Mutating a nanobody against an EF-Tu-like GTPase from Nocardiopsis

Target, a translation elongation factor EF-Tu-like GTPase: MRVLASFLLLAATLSAAGCSRAPEAEPGGSPGGPKGVPDEQSYAAGEPFAADLTLYPAEEGGRRTPFYSGYRPDVGFGPDGPRIACAVRLPADLPAFPPGETHTVVFECSDDVVVDTAAPGFVLLEDDHERGSGEVVFTGG

Starting nanobody: DVQLVESGGGLVQPGGSLRLSCAASESSLSGYSMAWYRQGPGEQRELVAVITVIGIINYADSVKGRFTISRDNAKNMVYLLMSNLRPEDTAVYYCNRLHLGPWGQGTQVTVSS

Co-folded model of the target and the binder:
């Protein structure tokens, strides 16, 4: 019940031209001003939602090994929200997620998640180690 | 465990500037997204600024354009440069790793004529 604008993490946007890589280019959608867009997006426990995730390189404190679908880290959404355990599901063409890379994944979280749509950032945690970060992707459902 | 020590607070006139520092003992901060928070009298702690591991920076709307967060990983330090200070900025300021504890004692900033 805080001030609505408290989720301030932003992921970097990248433009990349590559054969089989997900485009990080700006979507062609209308910017729509903030009035017509919900301030928050909610996901029930177990509800799948997309996120762009960057794992840090091992030398920057990231994981030393890739992870696979079924990995269940804690995720801290926004600056003040709780840590929530979320299962990570990789895209079909990505059998492992190596350190130092950025990919779109699907989260399925153990509790309800509320995300400020103007600040959709998160950090990915293993115990007290920050292994990566990213943004929730809003796809209209 | 990480213990964070905030410093650089003090009494300053409106329109003035201060630079806050955040130091860690016994642990490197370079692998963590870091934030400054503040808590005014009788208020809840609120986010002020964030700097992520990959260098993305965000500010609360109330301080945008006046405050600058930065980090120096070689010195294991995080900073908050506060400019054009207003009485509303009076608070105890804390740094922390996002979603991790514990909190330090903070550093008091008082903006008063």
């Amino acid at each position: 019940m805080r001030v609505l604008a408290s989720f301030l993490l932003l992921a970097a946007t990248l433009s990349a031209a590559g054969c089989s890589r997900a485009p990080e280019a700006e979507p062609g959608g209308s910017p729509g001003g903030p009035k017509g867009v919900p301030d928050e997006q909610s996901y029930a426990a177990g509800e799948p939602f997309a996120a762009d995730l960057t794992l840090y390189p091992a030398e920057e404190g990231g994981r030393r090994t890739p992870f696979y679908s079924g990995y269940r880290p804690d995720v801290g959404f926004g600056p003040d929200g709780p840590r929530i355990a979320c299962a990570v599901r990789l895209p079909a063409d990505l059998p492992a997620f190596p350190p130092g890379e950025t990919h779109t994944v699907v989260f399925e979280c153990s509790d309800d998640v509320v995300v400020d749509t103007a600040a959709p950032g998160f950090v990915l945690l293993e115990d007290d180690h920050e292994r990566g970060s990213g943004e929730v992707v809003f796809t209209g459902g | 465990d990480v213990q964070l020590v905030e410093s650089g607070g003090g009494l300053v006139q409106p329109g003035g500037s201060l630079r806050l520092s955040c130091a860690a003992s016994e642990s490197s901060l370079s692998g963590y997204s870091m934030a400054w928070y503040r808590q005014g009298p009788g208020e809840q702690r609120e986010l002020v600024a964030v700097i992520t591991v990959i260098g993305i920076i965000n500010y609360a709307d109330s301080v945008k354009g006046r405050f600058t967060i930065s980090r120096d990983n070689a010195k294991n330090m995080v900073y908050l440069l506060m400019s054009n200070l207003r009485p509303e900025d009076t608070a105890v300021y804390y740094c922390n790793r996002l979603h991790l504890g514990p909190w330090g004692q903070g550093t008091q900033v008082t903006v008063s004529s």

The site spans the target's Gly76–Gly81 turn, Val123, Glu130 and Tyr56. The nanobody's CDR3 lies against the turn and Val123, CDR1 meets Glu130, and CDR2 covers Tyr56. Numbering is sequential along each chain. All structures and binding changes here are computed, not measured. Each round mutates the reference, the best design so far, and only improvements carry forward.

1. As I read the prediction, L98M/H99N is a large loss for binding. In the reference CDR3, Leu98 rests on target Pro79 and Val123, while His99 hydrogen-bonds to the target backbone at Gly76, Gly78 and Gly81. The mutant cannot be placed reliably, and this round cannot separate the two mutations.

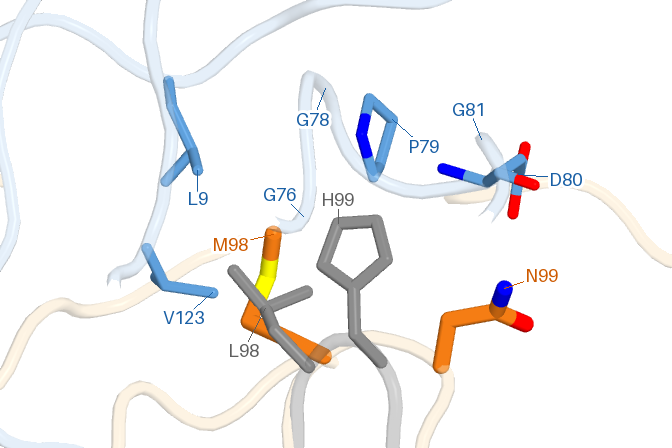
L98M/H99N laid onto the reference pose near target Gly76, Pro79 and Val123, with old side chains gray, new ones orange and target residues blue. The close-ups each come from a single predicted structure, whose polar contacts are dashed; the discussion ignores those that don't recur across predictions.

2. Per the model, N58L probably lowers affinity sharply. Asn58, in CDR2, has no stable contact with the target, yet the leucine version yields no dependable pose. The contacts do not explain this result.

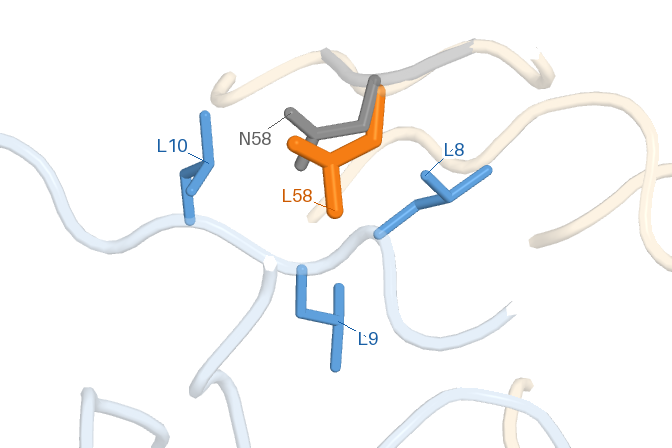
N58L laid onto the reference pose, with target Leu8, Leu9 and Leu10.

3. H99M is predicted to render the binder far less potent at binding. Methionine lacks histidine's polar ring nitrogens, and the mutant's placement is uncertain. I infer that the exposed backbone of the target's glycine-rich turn needs a hydrogen-bonding partner.

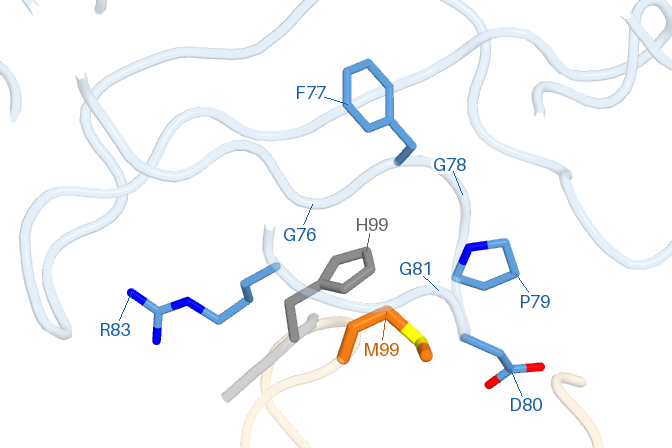
H99M laid onto the reference pose beside target Gly76–Gly81 and Arg83.

4. The way I see it, Y32S is a predicted loss for binding. Tyr32, in CDR1, hydrogen-bonds to the backbone of target Asp128 and leans on Glu130. Serine is probably too short to do the same, and no trustworthy pose emerges.

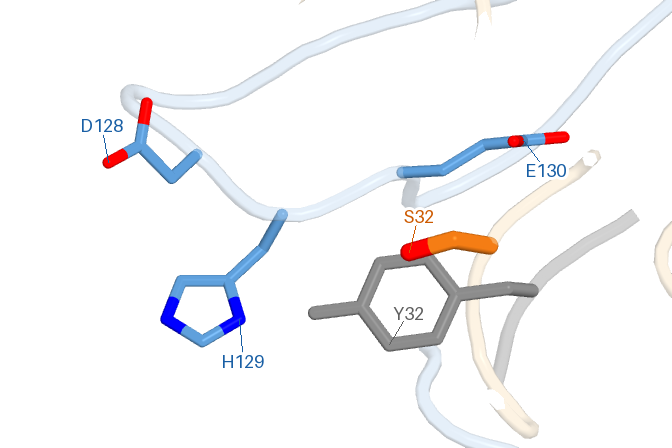
Y32S with target Asp128, His129 and Glu130.

5. Per the model, N58F probably leaves affinity about where it is. Phenylalanine reaches target Ala119, where asparagine has no lasting contact, but this brings no evident benefit. The starting design remains the reference.

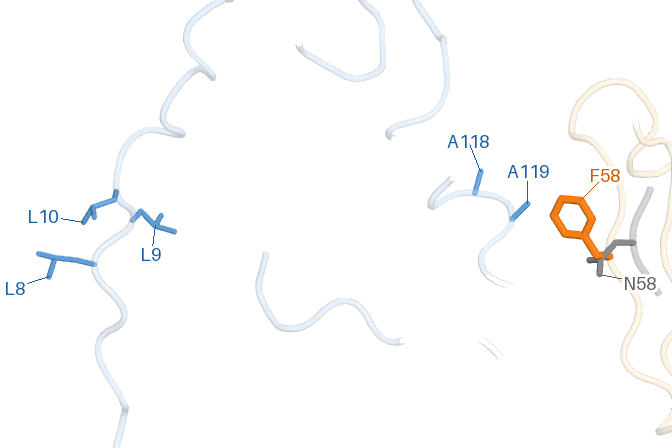
N58F with target Leu8–Leu10, Ala118 and Ala119.

6. V50W/L98Y renders the binder more potent in predicted binding and becomes the reference. In CDR2, Val50 has no steady partner, whereas Trp50 lies against target Gly121. Tyr98 keeps leucine's contacts with target Pro79 and Val123, adds Gly78, Gly121 and Phe122, and hydrogen-bonds to the Gly121 backbone. Flat rings plausibly suit a surface left open by glycines, though neither mutation can take sole credit.

The pose also moves. Binder Ser33 gains a hydrogen bond to target Tyr56, and binder His99 trades its bond to target Gly76 for a backbone-to-backbone bond with Pro79. Binder Asp1 leaves the like charge of target Asp128, while binder Tyr32 loses its packing against target Glu130.

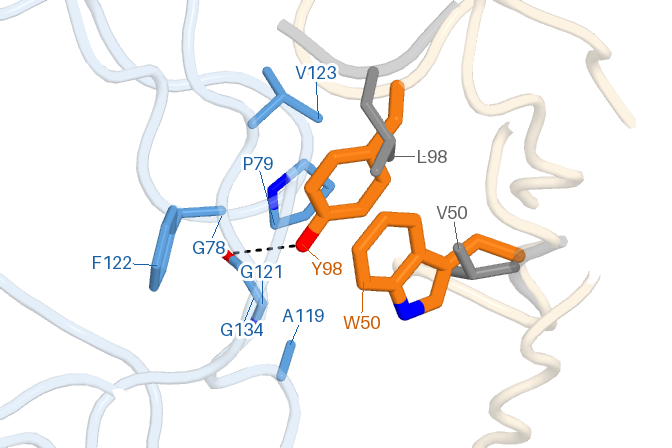
V50W/L98Y with the old binder laid onto the new pose, near target Gly78, Pro79 and Gly121–Val123.

7. As I read the prediction, T52D/Y98L is a large loss for binding. Thr52, in CDR2, only grazes target Tyr56 and Ser133, and aspartate introduces a charge there. Leucine gives up the ring and hydroxyl that Tyr98 brings to the target's Gly121 patch. Either could matter, and the mutant has no reliable pose to inspect.

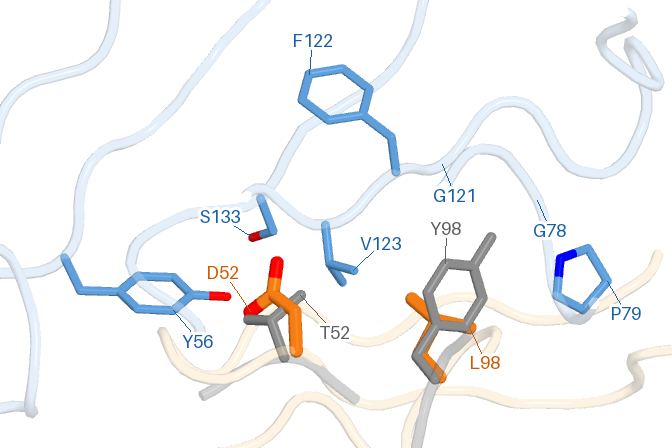
T52D/Y98L laid onto the reference pose, with target Tyr56, Pro79, Gly121 and Ser133.

8. Per the model, Y98D probably lowers affinity. Tyrosine's broad packing and hydrogen bond give way to a carboxylate near target Glu130. The binder shifts, bringing its Trp50 onto target Pro79, Phe122 and Val123, but its Ser33, Tyr37 and His99 lose contacts with target Tyr56, Pro79 and Gly76, respectively. Lost packing and charge repulsion are both likely contributors.

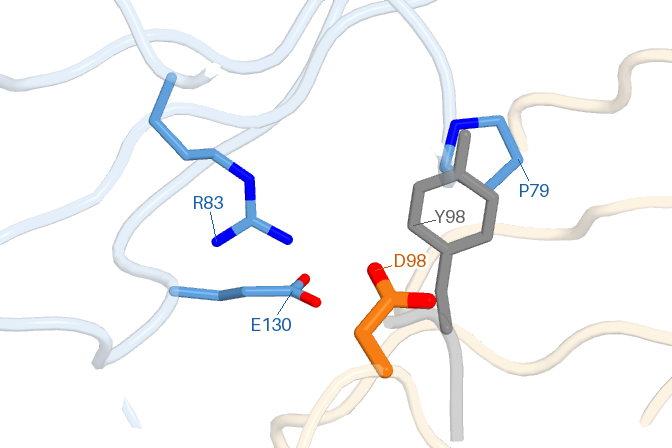
Y98D with the old binder laid onto the new pose, near target Pro79, Arg83 and Glu130.

9. S33N is expected to render the binder far less potent at binding. Ser33, in CDR1, hydrogen-bonds to target Tyr56 and Glu130, and its backbone also bonds to Glu130. Asparagine is polar too, yet the mutant finds no convincing placement, suggesting that serine's small size and geometry matter.

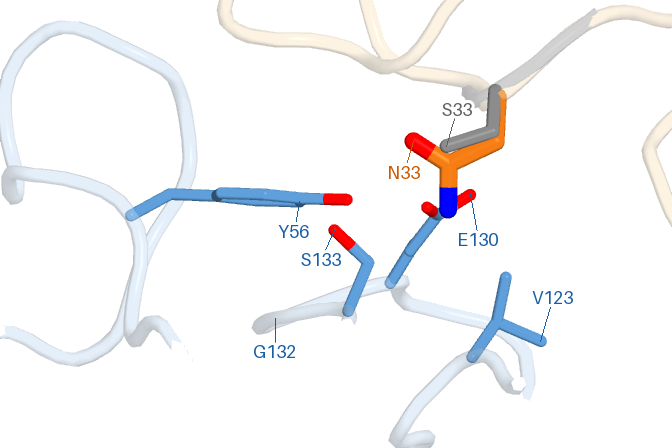
S33N laid onto the reference pose near target Tyr56, Glu130 and Ser133.

10. The way I see it, G31Y/Y98M is a large predicted loss for binding. In CDR1, Gly31 only brushes target Glu130, while Tyr31 reaches target Glu60 and Gly61. Met98, however, merely skims target Gly78, Pro79 and Val123. As the pose shifts, binder Ser33 loses its bond to target Tyr56, and binder Tyr37 and His99 lose contacts with target Pro79. I suspect the missing ring at 98, but the mutations are not isolated.

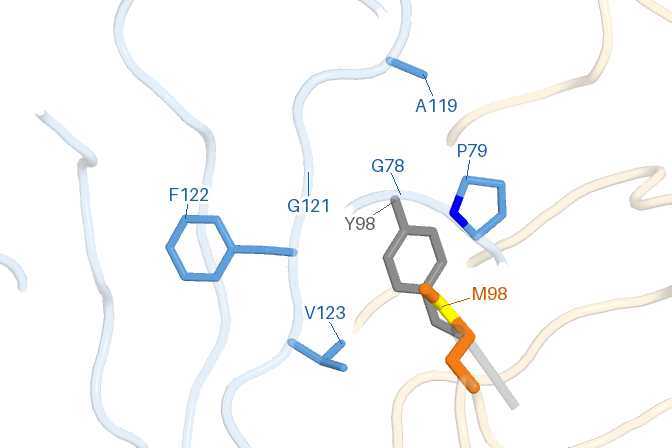
Y98M with target Gly78, Pro79 and Gly121–Val123.

11. Per the model, S33W probably lowers affinity greatly, and no clear binding arrangement results. The bulky indole likely cannot fit where serine bridges target Tyr56 and Glu130.

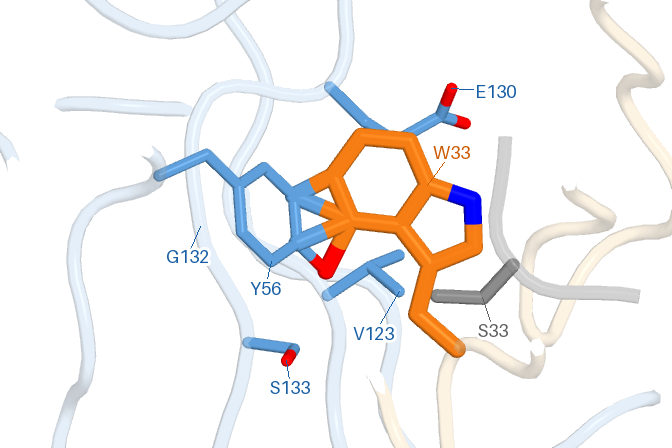
S33W with target Tyr56, Val123 and Glu130.

12. Y32S/W50F renders the binder far less potent in modelled binding. Binder Tyr32 now only grazes target Asp128 and Glu130, and serine keeps just the faint Glu130 contact. Phe50 scarcely reaches target Gly121, which tryptophan covers. In the shifted pose, binder Tyr98 gains a bond to the backbone of target Gly78, but binder Ser33 loses its bond to target Tyr56. Either smaller side chain could contribute to the loss.

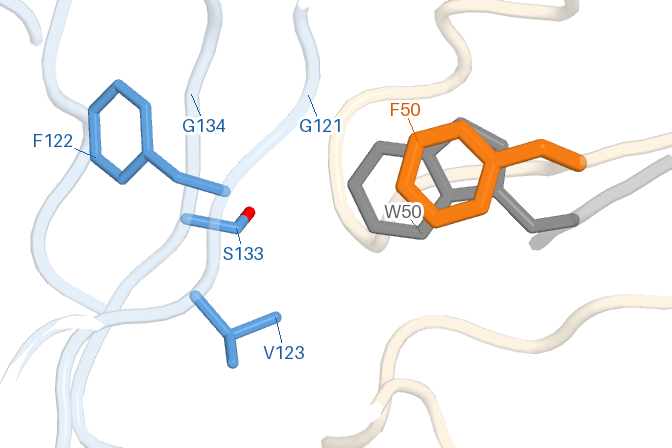
W50F with target Gly121–Val123, Ser133 and Gly134.

13. As I read the prediction, T52V is a loss for binding. Swapping a hydroxyl for a methyl keeps the light touch on target Ser133 but not on Tyr56. The pose shifts, and binder Tyr32, Ile56 and Asn58 settle against target Glu130, Glu135 and Ala119, respectively. Meanwhile binder Ser33 and Ile54 lose target Tyr56, and binder Tyr37 loses its packing against target Pro79. Threonine may help position the binder despite making little contact itself.

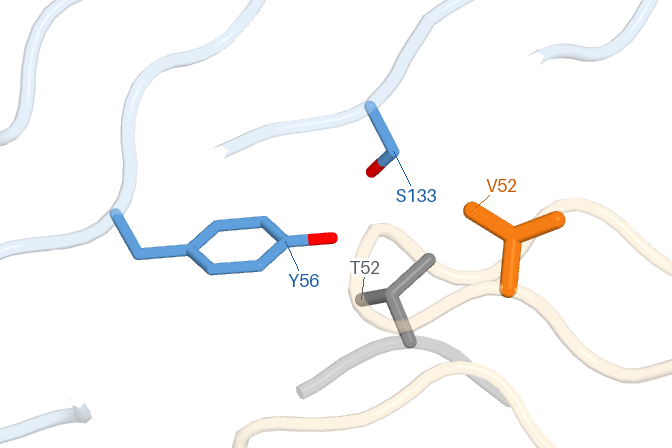
T52V with target Tyr56 and Ser133.

14. Per the model, S33P probably lowers affinity steeply, leaving the pose unresolved. Proline has neither a hydroxyl nor a backbone NH, so it presumably cannot reproduce serine's bonds to target Tyr56 and Glu130.

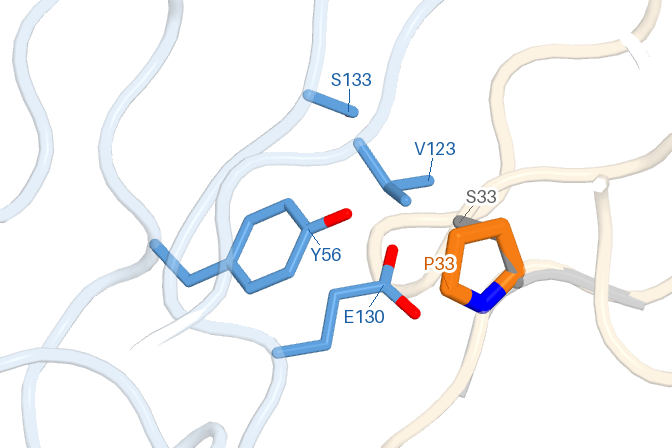
S33P laid onto the reference pose, with target Tyr56, Val123, Glu130 and Ser133.

15. H99N is predicted to render the binder more potent at binding and is kept. Like histidine, Asn99 contacts target Gly76 and bonds to the backbone of Gly78, Pro79 and Gly81. It gives up packing against target Asp80 and Gly81 and a bond to Pro82, but adds hydrogen bonds to the Phe77 backbone and to Arg83. Binder Val53 and Ile54 also gain target Glu130 and Glu60, respectively. A compact amide that both donates and accepts hydrogen bonds seems to suit the turn. Its loss in round 1 may therefore reflect the accompanying Met98, or the absence of Trp50 and Tyr98.

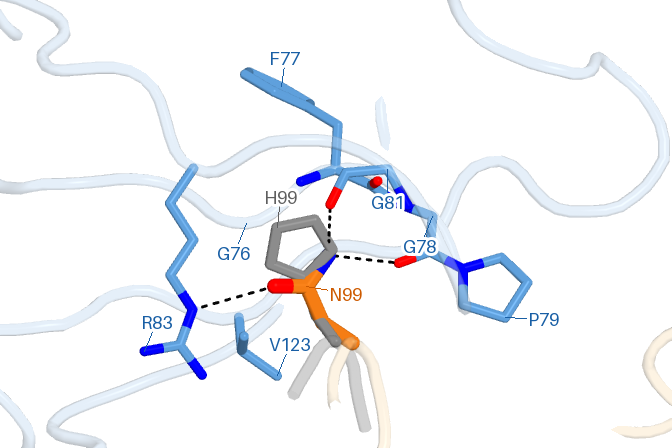
H99N with target Gly76–Pro79, Gly81 and Arg83.

The best design carries V50W/L98Y/H99N and is predicted to bind far better than the start, with a confidently modelled interface.

Final nanobody: DVQLVESGGGLVQPGGSLRLSCAASESSLSGYSMAWYRQGPGEQRELVAWITVIGIINYADSVKGRFTISRDNAKNMVYLLMSNLRPEDTAVYYCNRYNLGPWGQGTQVTVSS

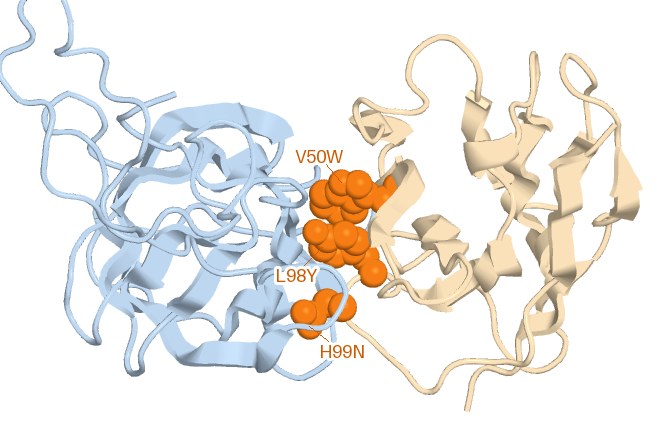
The whole final complex, with the target pale blue, the binder pale orange and side chains that differ from the start as orange spheres.

The predictions favor an interface carried by binder positions 33, 50, 98 and 99. Tyrosine at 98, paired with tryptophan at 50, covers the target surface around Pro79 and Gly121–Val123. Alongside those rings, position 99 does best with asparagine, a polar partner for the target's turn and Arg83. Position 33 favors a small serine bridging target Tyr56 and Glu130, with binder Val53 and Ile54 packing nearby and threonine retained at 52.

The predictions disfavor larger residues or proline at 33, a negative charge at 98, methionine at 99, valine at 52 and leucine at 58, as well as trimming Tyr32 to serine. They also caution against new peripheral contacts that come at the expense of the hold on target Tyr56 and Pro79.